The binder covers a patch of strands and flanking loops on a PEP-CTERM sorting domain-containing protein from the Telluria group. This surface mixes aromatic and aliphatic side chains with acidic residues and exposed backbone, and the binder is an antibody Fv.

Target sequence: MFRTNLVKASVACSILFAAQGAFATTVSCTGVSPAYDISGKVSNTSNCAILSPIDANQNDNSLSTINSGGFFGISNWLFDGKYDNMDSSGGSDTSALFNFTGNNVSGTYIYAGGSPAPQDVMLIFKDGDNTNLVGYLLKMPYGGTYSSPFTDPPFPLNGASTVHNISHISVYYRNGDGSGDSGGGEVPEPATLALLGLGLLGMTKLRRKG

Starting design: VH: QVQLQESGPGLVKPSETLSLTCTVSGFSISGNKWHWVRQAPGKGLEWLGVIRHGGRTYYNTPFTSRLTISVDTSKNQFSLKLSSVTAADTAVYYCARFLFSQKNHWGQGTLVTVSS VL: EIVLTQSPDFQSVTPKEKVTITCRASQSVSELLHWYQQKPDQSPKLLIKHISLPDSGIPSRFSGSGSGTDFTLTINSLEAEDAATYYCQQNYSGLITFGQGTKLEIK

Co-folded model of the target and the binder:
Amino acid sequence: MFRTNLVKASVACSILFAAQGAFATTVSCTGVSPAYDISGKVSNTSNCAILSPIDANQNDNSLSTINSGGFFGISNWLFDGKYDNMDSSGGSDTSALFNFTGNNVSGTYIYAGGSPAPQDVMLIFKDGDNTNLVGYLLKMPYGGTYSSPFTDPPFPLNGASTVHNISHISVYYRNGDGSGDSGGGEVPEPATLALLGLGLLGMTKLRRKG
Amino acid sequence: QVQLQESGPGLVKPSETLSLTCTVSGFSISGNKWHWVRQAPGKGLEWLGVIRHGGRTYYNTPFTSRLTISVDTSKNQFSLKLSSVTAADTAVYYCARFLFSQKNHWGQGTLVTVSS
Amino acid sequence: EIVLTQSPDFQSVTPKEKVTITCRASQSVSELLHWYQQKPDQSPKLLIKHISLPDSGIPSRFSGSGSGTDFTLTINSLEAEDAATYYCQQNYSGLITFGQGTKLEIK
Repeated sequence: MFRTNLVKASVACSILFAAQGAFATTVSCTGVSPAYDISGKVSNTSNCAILSPIDANQNDNSLSTINSGGFFGISNWLFDGKYDNMDSSGGSDTSALFNFTGNNVSGTYIYAGGSPAPQDVMLIFKDGDNTNLVGYLLKMPYGGTYSSPFTDPPFPLNGASTVHNISHISVYYRNGDGSGDSGGGEVPEPATLALLGLGLLGMTKLRRKG
Repeated sequence: QVQLQESGPGLVKPSETLSLTCTVSGFSISGNKWHWVRQAPGKGLEWLGVIRHGGRTYYNTPFTSRLTISVDTSKNQFSLKLSSVTAADTAVYYCARFLFSQKNHWGQGTLVTVSS
Repeated sequence: EIVLTQSPDFQSVTPKEKVTITCRASQSVSELLHWYQQKPDQSPKLLIKHISLPDSGIPSRFSGSGSGTDFTLTINSLEAEDAATYYCQQNYSGLITFGQGTKLEIK
């Protein structure tokens, strides 16, 4: 049972953020119940996060969905493109950073970008029939294999299959040291907004978990 | 530094095949995605198609029956063939690489005139 | 096919004025909307990527905005060297299309 001091002036503001704060935020791939670590479903990665559920009307490659989710503490992701319309023979690849091969179960992602590579790059996987996203922060030098992360556990896949097919894979990056935003330090970091938005609902959780 | 340079005949007769080559220097052609874009005199930019890993191509719809894009990795080049040309195919032809995370690269462009 | 329609087709402008060019997409392009400048006898030059992010070395007087299907390139305080043709471009869903172009001339 959480007992916490709701402290400082943000308690009153937290009610407003909590009411508007259907901020779906990511959880670590190791922080799910029942426990099953899907981090290894994509090779050459440094981190793995889940955003679930998303709204069934949301396109998973919506920049607002991705940046509001706060994948890896970053909220200024840029969309590169996607590997989509996959079947047993391949798919449609609009990514500039990678050449994808494979199907909606497994394949490869081979770096096709220039030098220097973007410092932060992630892949976002969406399942076909559910509202689940799994993100993988990639490790330099970029390139590796993928397999569908949509297994039961940790996802409740409703019966007939122990794995769901990938609907598509989206590629996101961040330019060098910055957001594409204009200057100036006046906008709070997304982690600050997420903490503030979660403060009323789970301030003790955030402070306890770190 | 990456450079792209178009080459090929500047004059092509109607009904023949327009053939251009883009030579890539300062970067390996393998594993990258390479585009052709054209611009008729006094007109706007028109994307023709792309070639990517494994020789896979994707062509703009009006060109699917006439356009072939190919790669020669041993020469670090990619090529355009456009069959059955007419005067409407007179344009400046650009090769390009679109990489918005870093830098786009365009060739200087080459004018191809279709005339008898 | 995603059609990009620019407005205006042509504009004659006095230096130091603010110029606004619009681009309307026939469907959402998921932030894959970019702006180019092309001077006579030159290759296109990228100005703005991802709706609003200036490319490296682009003067601060150029800015982009928009969402959904409606996008705007703005030149705050036009300079004589900005006389050129401007194109929007989308690269969503594997097909690339360009707007028809907007030619700016200096009065």

Every structure here is modeled, and every verdict on binding is a prediction drawn from those models, not a measurement. Binder residues carry a VH or VL prefix, and unprefixed residues belong to the target. Numbering runs sequentially along each chain and follows no antibody scheme.

## Round 1: VH F100R

VH F100, in CDR-H3, hydrogen-bonds through its backbone to Y173. What happens when arginine replaces it?

Prediction: The mutation is expected to hurt, so the starting design stays. No reliable pose emerges, which leaves the cause unclear, since arginine offers the same backbone groups.

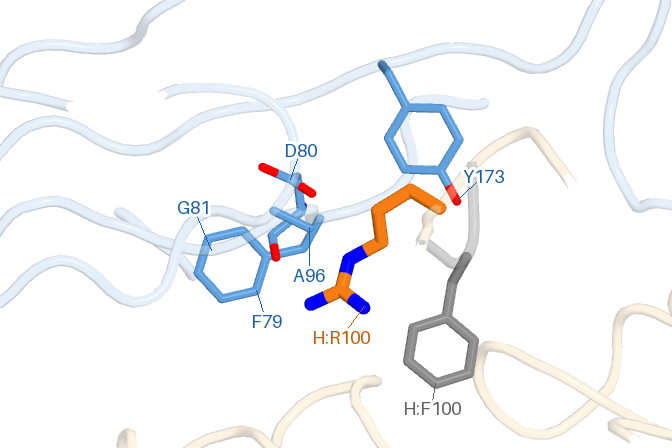
VH F100R is overlaid on the earlier pose near D80, A96 and Y173, with the old side chain gray, the new one orange and target residues blue. Here and below, any dashes link polar atoms that lie close in one sampled model; the text follows the consensus of the predictions, so the two can differ.

## Round 2: VH L99F

VH L99, also in CDR-H3, rests against A96 and G113. How does the larger phenylalanine fare there?

Prediction: It scores far below the starting design and is dropped. The complex cannot be placed with confidence, but a rigid ring may be too bulky so close to the target's backbone.

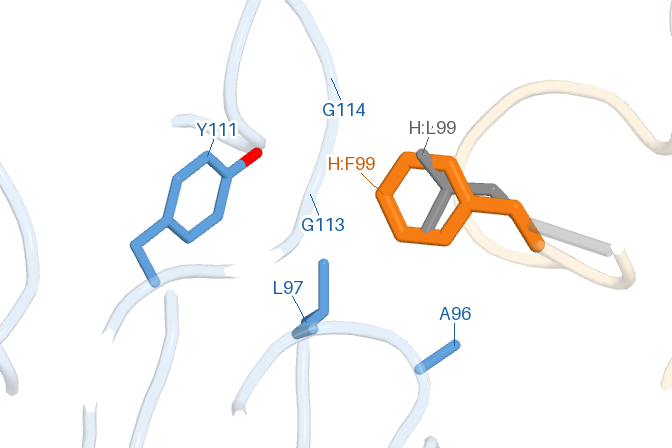
VH L99F is shown with A96, L97, Y111 and G113.

## Round 3: VH F98L and VL S93R

VH F98 only grazes A96, and VL S93, in CDR-L3, only grazes T94. What follows from substituting leucine and arginine, respectively?

Prediction: The pair is predicted to be harmless but no real help, and is not kept. VH L98 has no lasting contact, while VL R93 brushes D84 and T94. In a shifted pose, VH K33 gains contact with A96 and a hydrogen bond to N99 but loses its salt bridge to D93. These changes may roughly cancel.

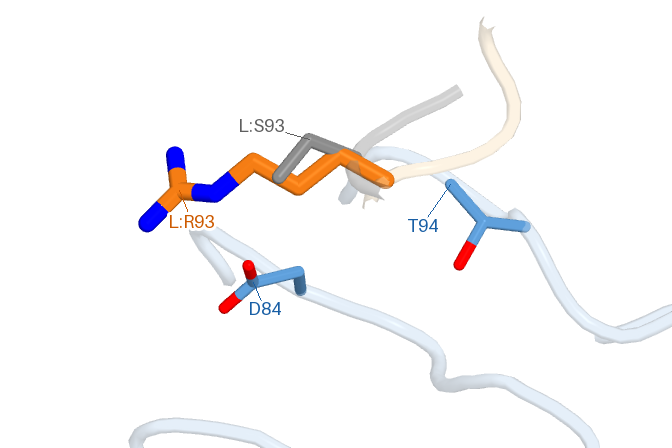
VL S93R is shown beside D84 and T94.

## Round 4: VH L99G

Glycine removes the side chain that VH L99 sets against A96 and G113. What is the effect?

Prediction: The mutation is predicted to weaken binding greatly, and leucine stays. There is no dependable pose to inspect, though glycine probably leaves a gap and loosens the loop. Together with round 2, this suggests a need for a medium-sized side chain.

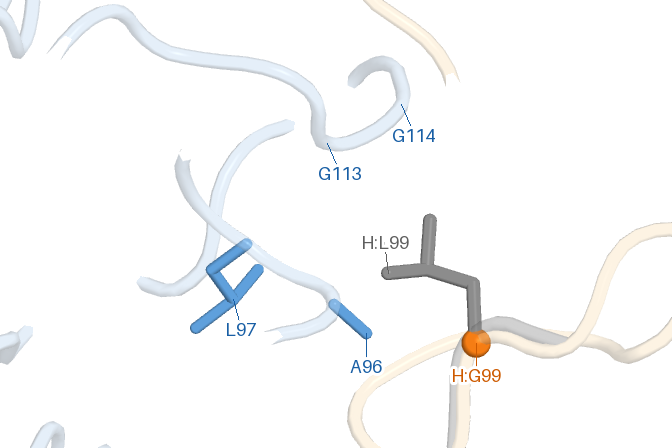
VH L99G is overlaid on the earlier pose near A96, L97, G113 and G114.

## Round 5: VH S101N

VH S101, in CDR-H3, nestles against L97 and Y173. How does asparagine, also polar but larger, compare?

Prediction: This mutation is expected to hurt badly and is discarded. The model settles on no clear pose. One possibility is that the amide is too large for the space beside these target side chains.

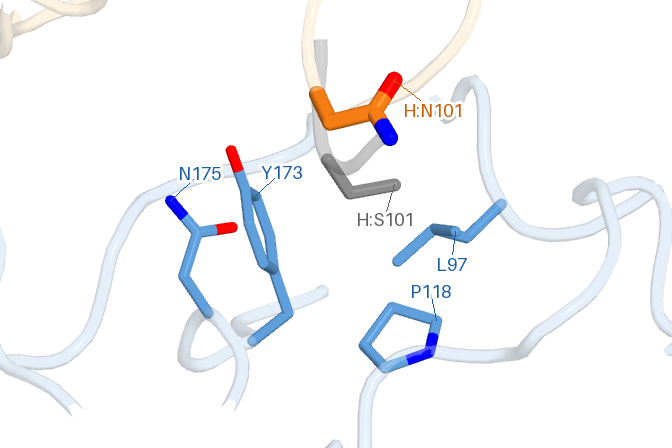
VH S101N is overlaid on the earlier pose among L97, P118, Y173 and N175.

## Round 6: VH H53L

VH H53, in CDR-H2, lies against N99 on a target strand. What does leucine do in its place?

Prediction: VH H53L is predicted to strengthen binding and becomes part of the best design so far. The pose shifts, with leucine still against N99. A nonpolar, branched side chain may fit the strand's surface better than imidazole, although the unchanged partner does not itself explain the gain.

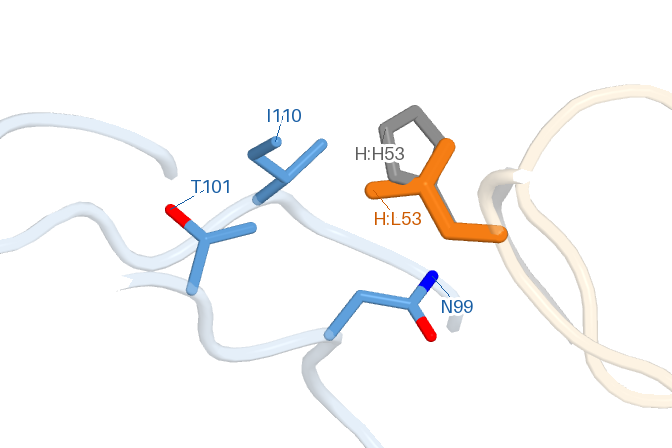
VH H53L is shown near N99, T101 and I110, with the old binder overlaid on the new pose.

## Round 7: VL S30D

In the best design so far, VL S30 of CDR-L1 makes only glancing contact with F79. What comes of placing aspartate here?

Prediction: The mutation is predicted to be harmful, so serine remains. VL D30 meets N61 in a shifted pose. That contact may not repay the cost of bringing a charge to the interface without a positive partner.

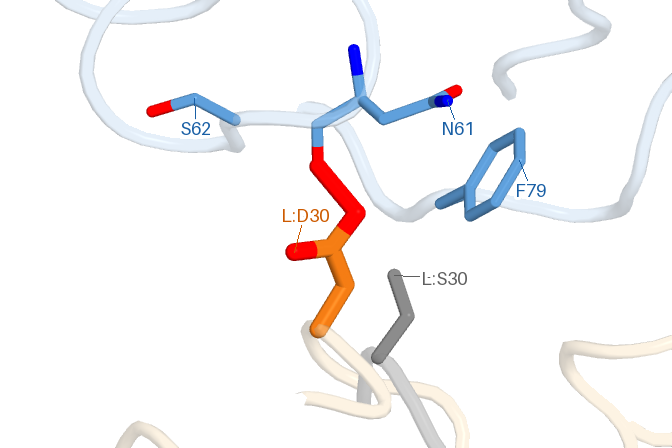
VL S30D is shown with N61, S62 and F79.

## Round 8: VL K49R

VL K49, a framework residue, hydrogen-bonds to N175. How does arginine, with the same charge, perform?

Prediction: It scores far below the best design so far and is set aside. VL R49 still bonds to N175, so that contact does not account for the drop. The pose shifts, perhaps to accommodate the broader guanidinium group.

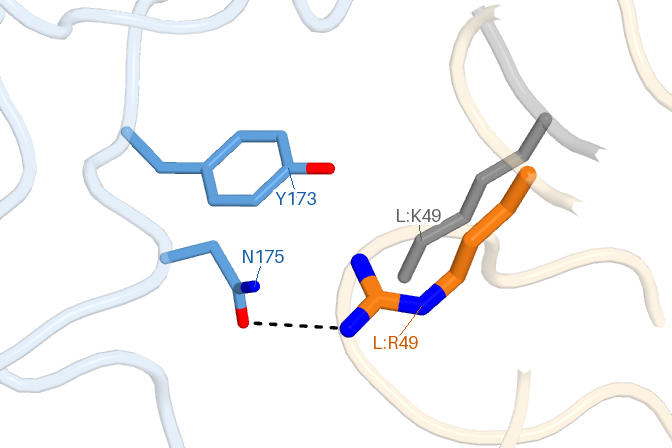
VL K49R is shown beside Y173 and N175.

## Round 9: VH S101M and VL H50Y

VH S101 touches L97 and Y173, while VL H50, in CDR-L2, lies against L78 and Y173 and hydrogen-bonds to the latter. What if they become methionine and tyrosine?

Prediction: Together they are predicted to weaken binding, and neither is kept. The antibody adopts a different pose. VH M101 contacts V32 and P154, with a backbone-to-backbone hydrogen bond to P154. VL Y50 lies against D152 and P153 and bonds to D152 and the P154 backbone. Enlarging both neighbors of Y173 may crowd the original site, but their effects cannot be separated.

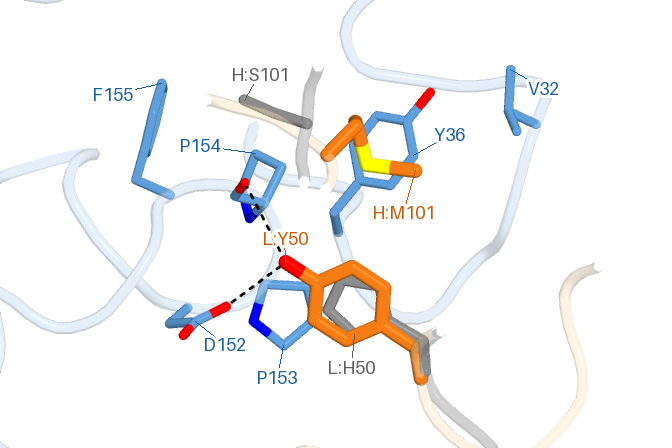
VH S101M and VL H50Y are shown near V32, D152, P153 and P154, with the old binder overlaid on the new pose.

## Round 10: VH S101N

With VH H53L in place, VH S101 still sits against L97 and Y173. How does asparagine fare in this background?

Prediction: Again it is predicted to be very harmful, and serine stays. No trustworthy pose results, but the repeat suggests a local problem of fit that VH H53L does not relieve.

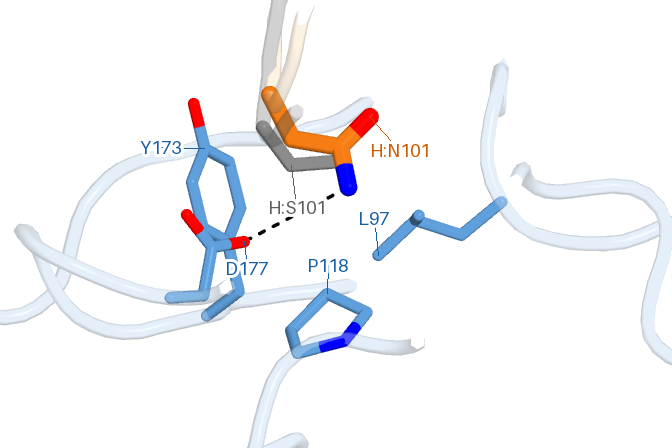
VH S101N is shown with L97, P118, Y173 and D177.

## Round 11: VH R52L and VH S101N

VH R52, in CDR-H2, hydrogen-bonds to the backbone of D93, and VH S101 contacts L97 and Y173. What results from leucine at the first position and asparagine at the second?

Prediction: The pair scores far below the best design so far and is dropped. Its pose is uncertain. Leucine cannot make arginine's side-chain hydrogen bonds, but VH S101N alone is already expected to hurt badly, so the effect of VH R52L is unknown.

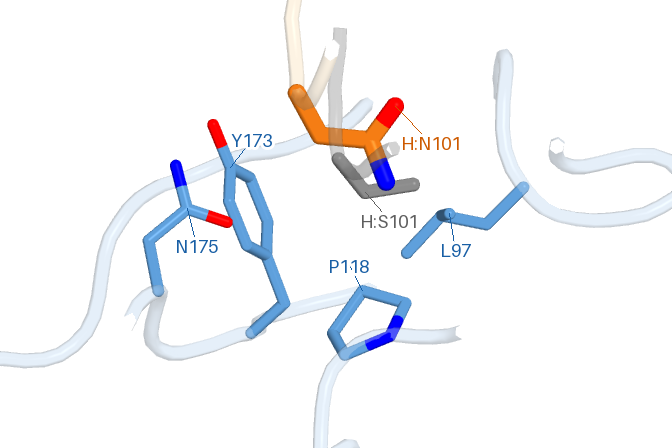
VH S101N is shown among L97, P118, Y173 and N175.

## Round 12: VL D55E and VL G94Y

VL D55, in CDR-L2, has no persistent target contact, and VL G94, in CDR-L3, just brushes T94. What do glutamate and tyrosine, respectively, bring?

Prediction: The pair is expected to help, and both mutations join the best design so far. VL E55 likewise has no lasting contact, and VL Y94 only skims D93 and T94. Elsewhere, VH K33 gains contact with A112, and VH Y58 forms a hydrogen bond to the D93 backbone as VH R52 loses its own. The benefit may therefore be indirect, and neither mutation can be credited alone.

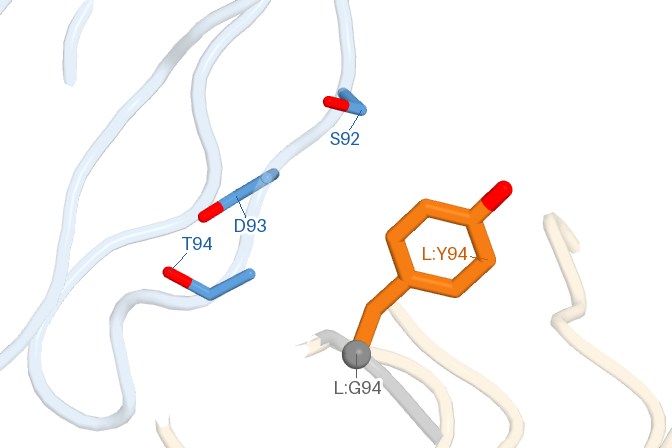
VL G94Y is shown beside S92, D93 and T94.

## Round 13: VH F100R

VH F100 now makes only light contact with Y173. What does arginine do in the updated design?

Prediction: Binding is predicted to weaken sharply, so phenylalanine stays. VH R100 forms a salt bridge with D80, bonds to its backbone, and presses against D80, A96, L97 and Y173. As the pose shifts, VH S101 reaches P118, and VH Q102 reaches S115 and P116. However, VH F27 loses G114, VH K33 loses A112, and VH L99 loses A96. Lost packing and the cost of burying a charge plausibly outweigh the new contacts.

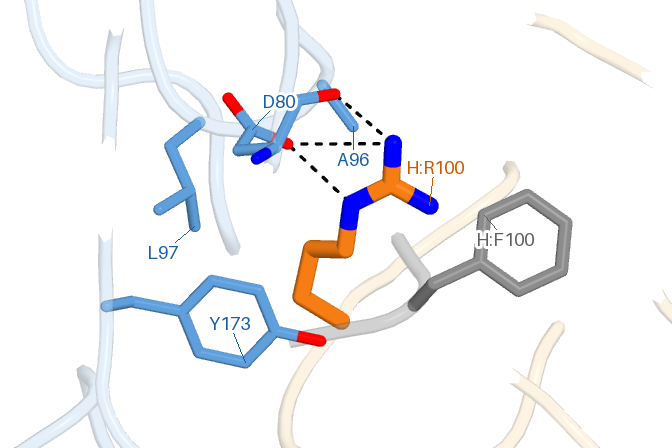
VH F100R is shown near D80, A96, L97 and Y173, with the old binder overlaid on the new pose.

## Round 14: VH F100R and VL L53I

VH F100 grazes Y173, and VL L53, in CDR-L2, rests on L78. How does arginine at the first combine with isoleucine at the second?

Prediction: The combination is predicted to be very harmful and is not kept. VH R100 makes the same contacts as in round 13, and VL I53 still meets L78. The shifted pose adds hydrogen bonds from VH R56 and VH Y58 to the backbones of S89 and G91, respectively. VH S101 trades L97 for P118, while VH F27 loses G114 and VH L99 loses A96. Arginine alone could explain the drop, and isoleucine does not rescue it.

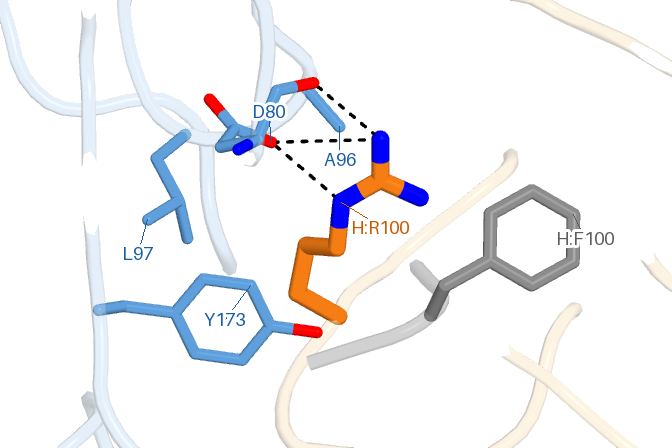
VH F100R is shown with D80, A96, L97 and Y173.

## What this target wants

The overall best design carries VH H53L, VL D55E and VL G94Y. It scores far above the start, and its interface is modeled with confidence.

Final design: VH: QVQLQESGPGLVKPSETLSLTCTVSGFSISGNKWHWVRQAPGKGLEWLGVIRLGGRTYYNTPFTSRLTISVDTSKNQFSLKLSSVTAADTAVYYCARFLFSQKNHWGQGTLVTVSS VL: EIVLTQSPDFQSVTPKEKVTITCRASQSVSELLHWYQQKPDQSPKLLIKHISLPESGIPSRFSGSGSGTDFTLTINSLEAEDAATYYCQQNYSYLITFGQGTKLEIK

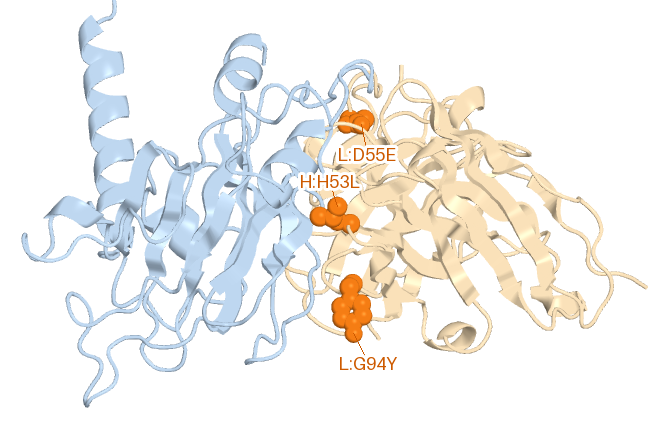
The whole final complex shows the target in pale blue and the binder in pale orange, with the side chains of VH H53L, VL D55E and VL G94Y as orange spheres.

The predictions favor a closely fitted CDR-H3, with medium-sized, aliphatic VH L99 against A96 and G113, small VH S101 against L97 and Y173, and phenylalanine over arginine at VH position 100. Polar VH Q102, never varied here, bonds to Y111 and the backbones of G114 and P116.

Around that loop, positively charged VH K33 and VH R52 form salt bridges with D93, while VH G31, VH N32, VH R56 and VH Y58 add hydrogen bonds. Nonpolar VH L53 covers N99 and I110. VL L32 and VL Y92 offer hydrophobic surface to F79, VL L53 does so to L78, and VL H50 bonds to Y173.

The predictions argue against greatly resizing VH L99, enlarging VH S101, placing aspartate at VL position 30, or putting arginine at VH position 100 or VL position 49. They favor preserving the central packing, because even a new salt bridge can accompany much weaker predicted binding when that packing is disturbed.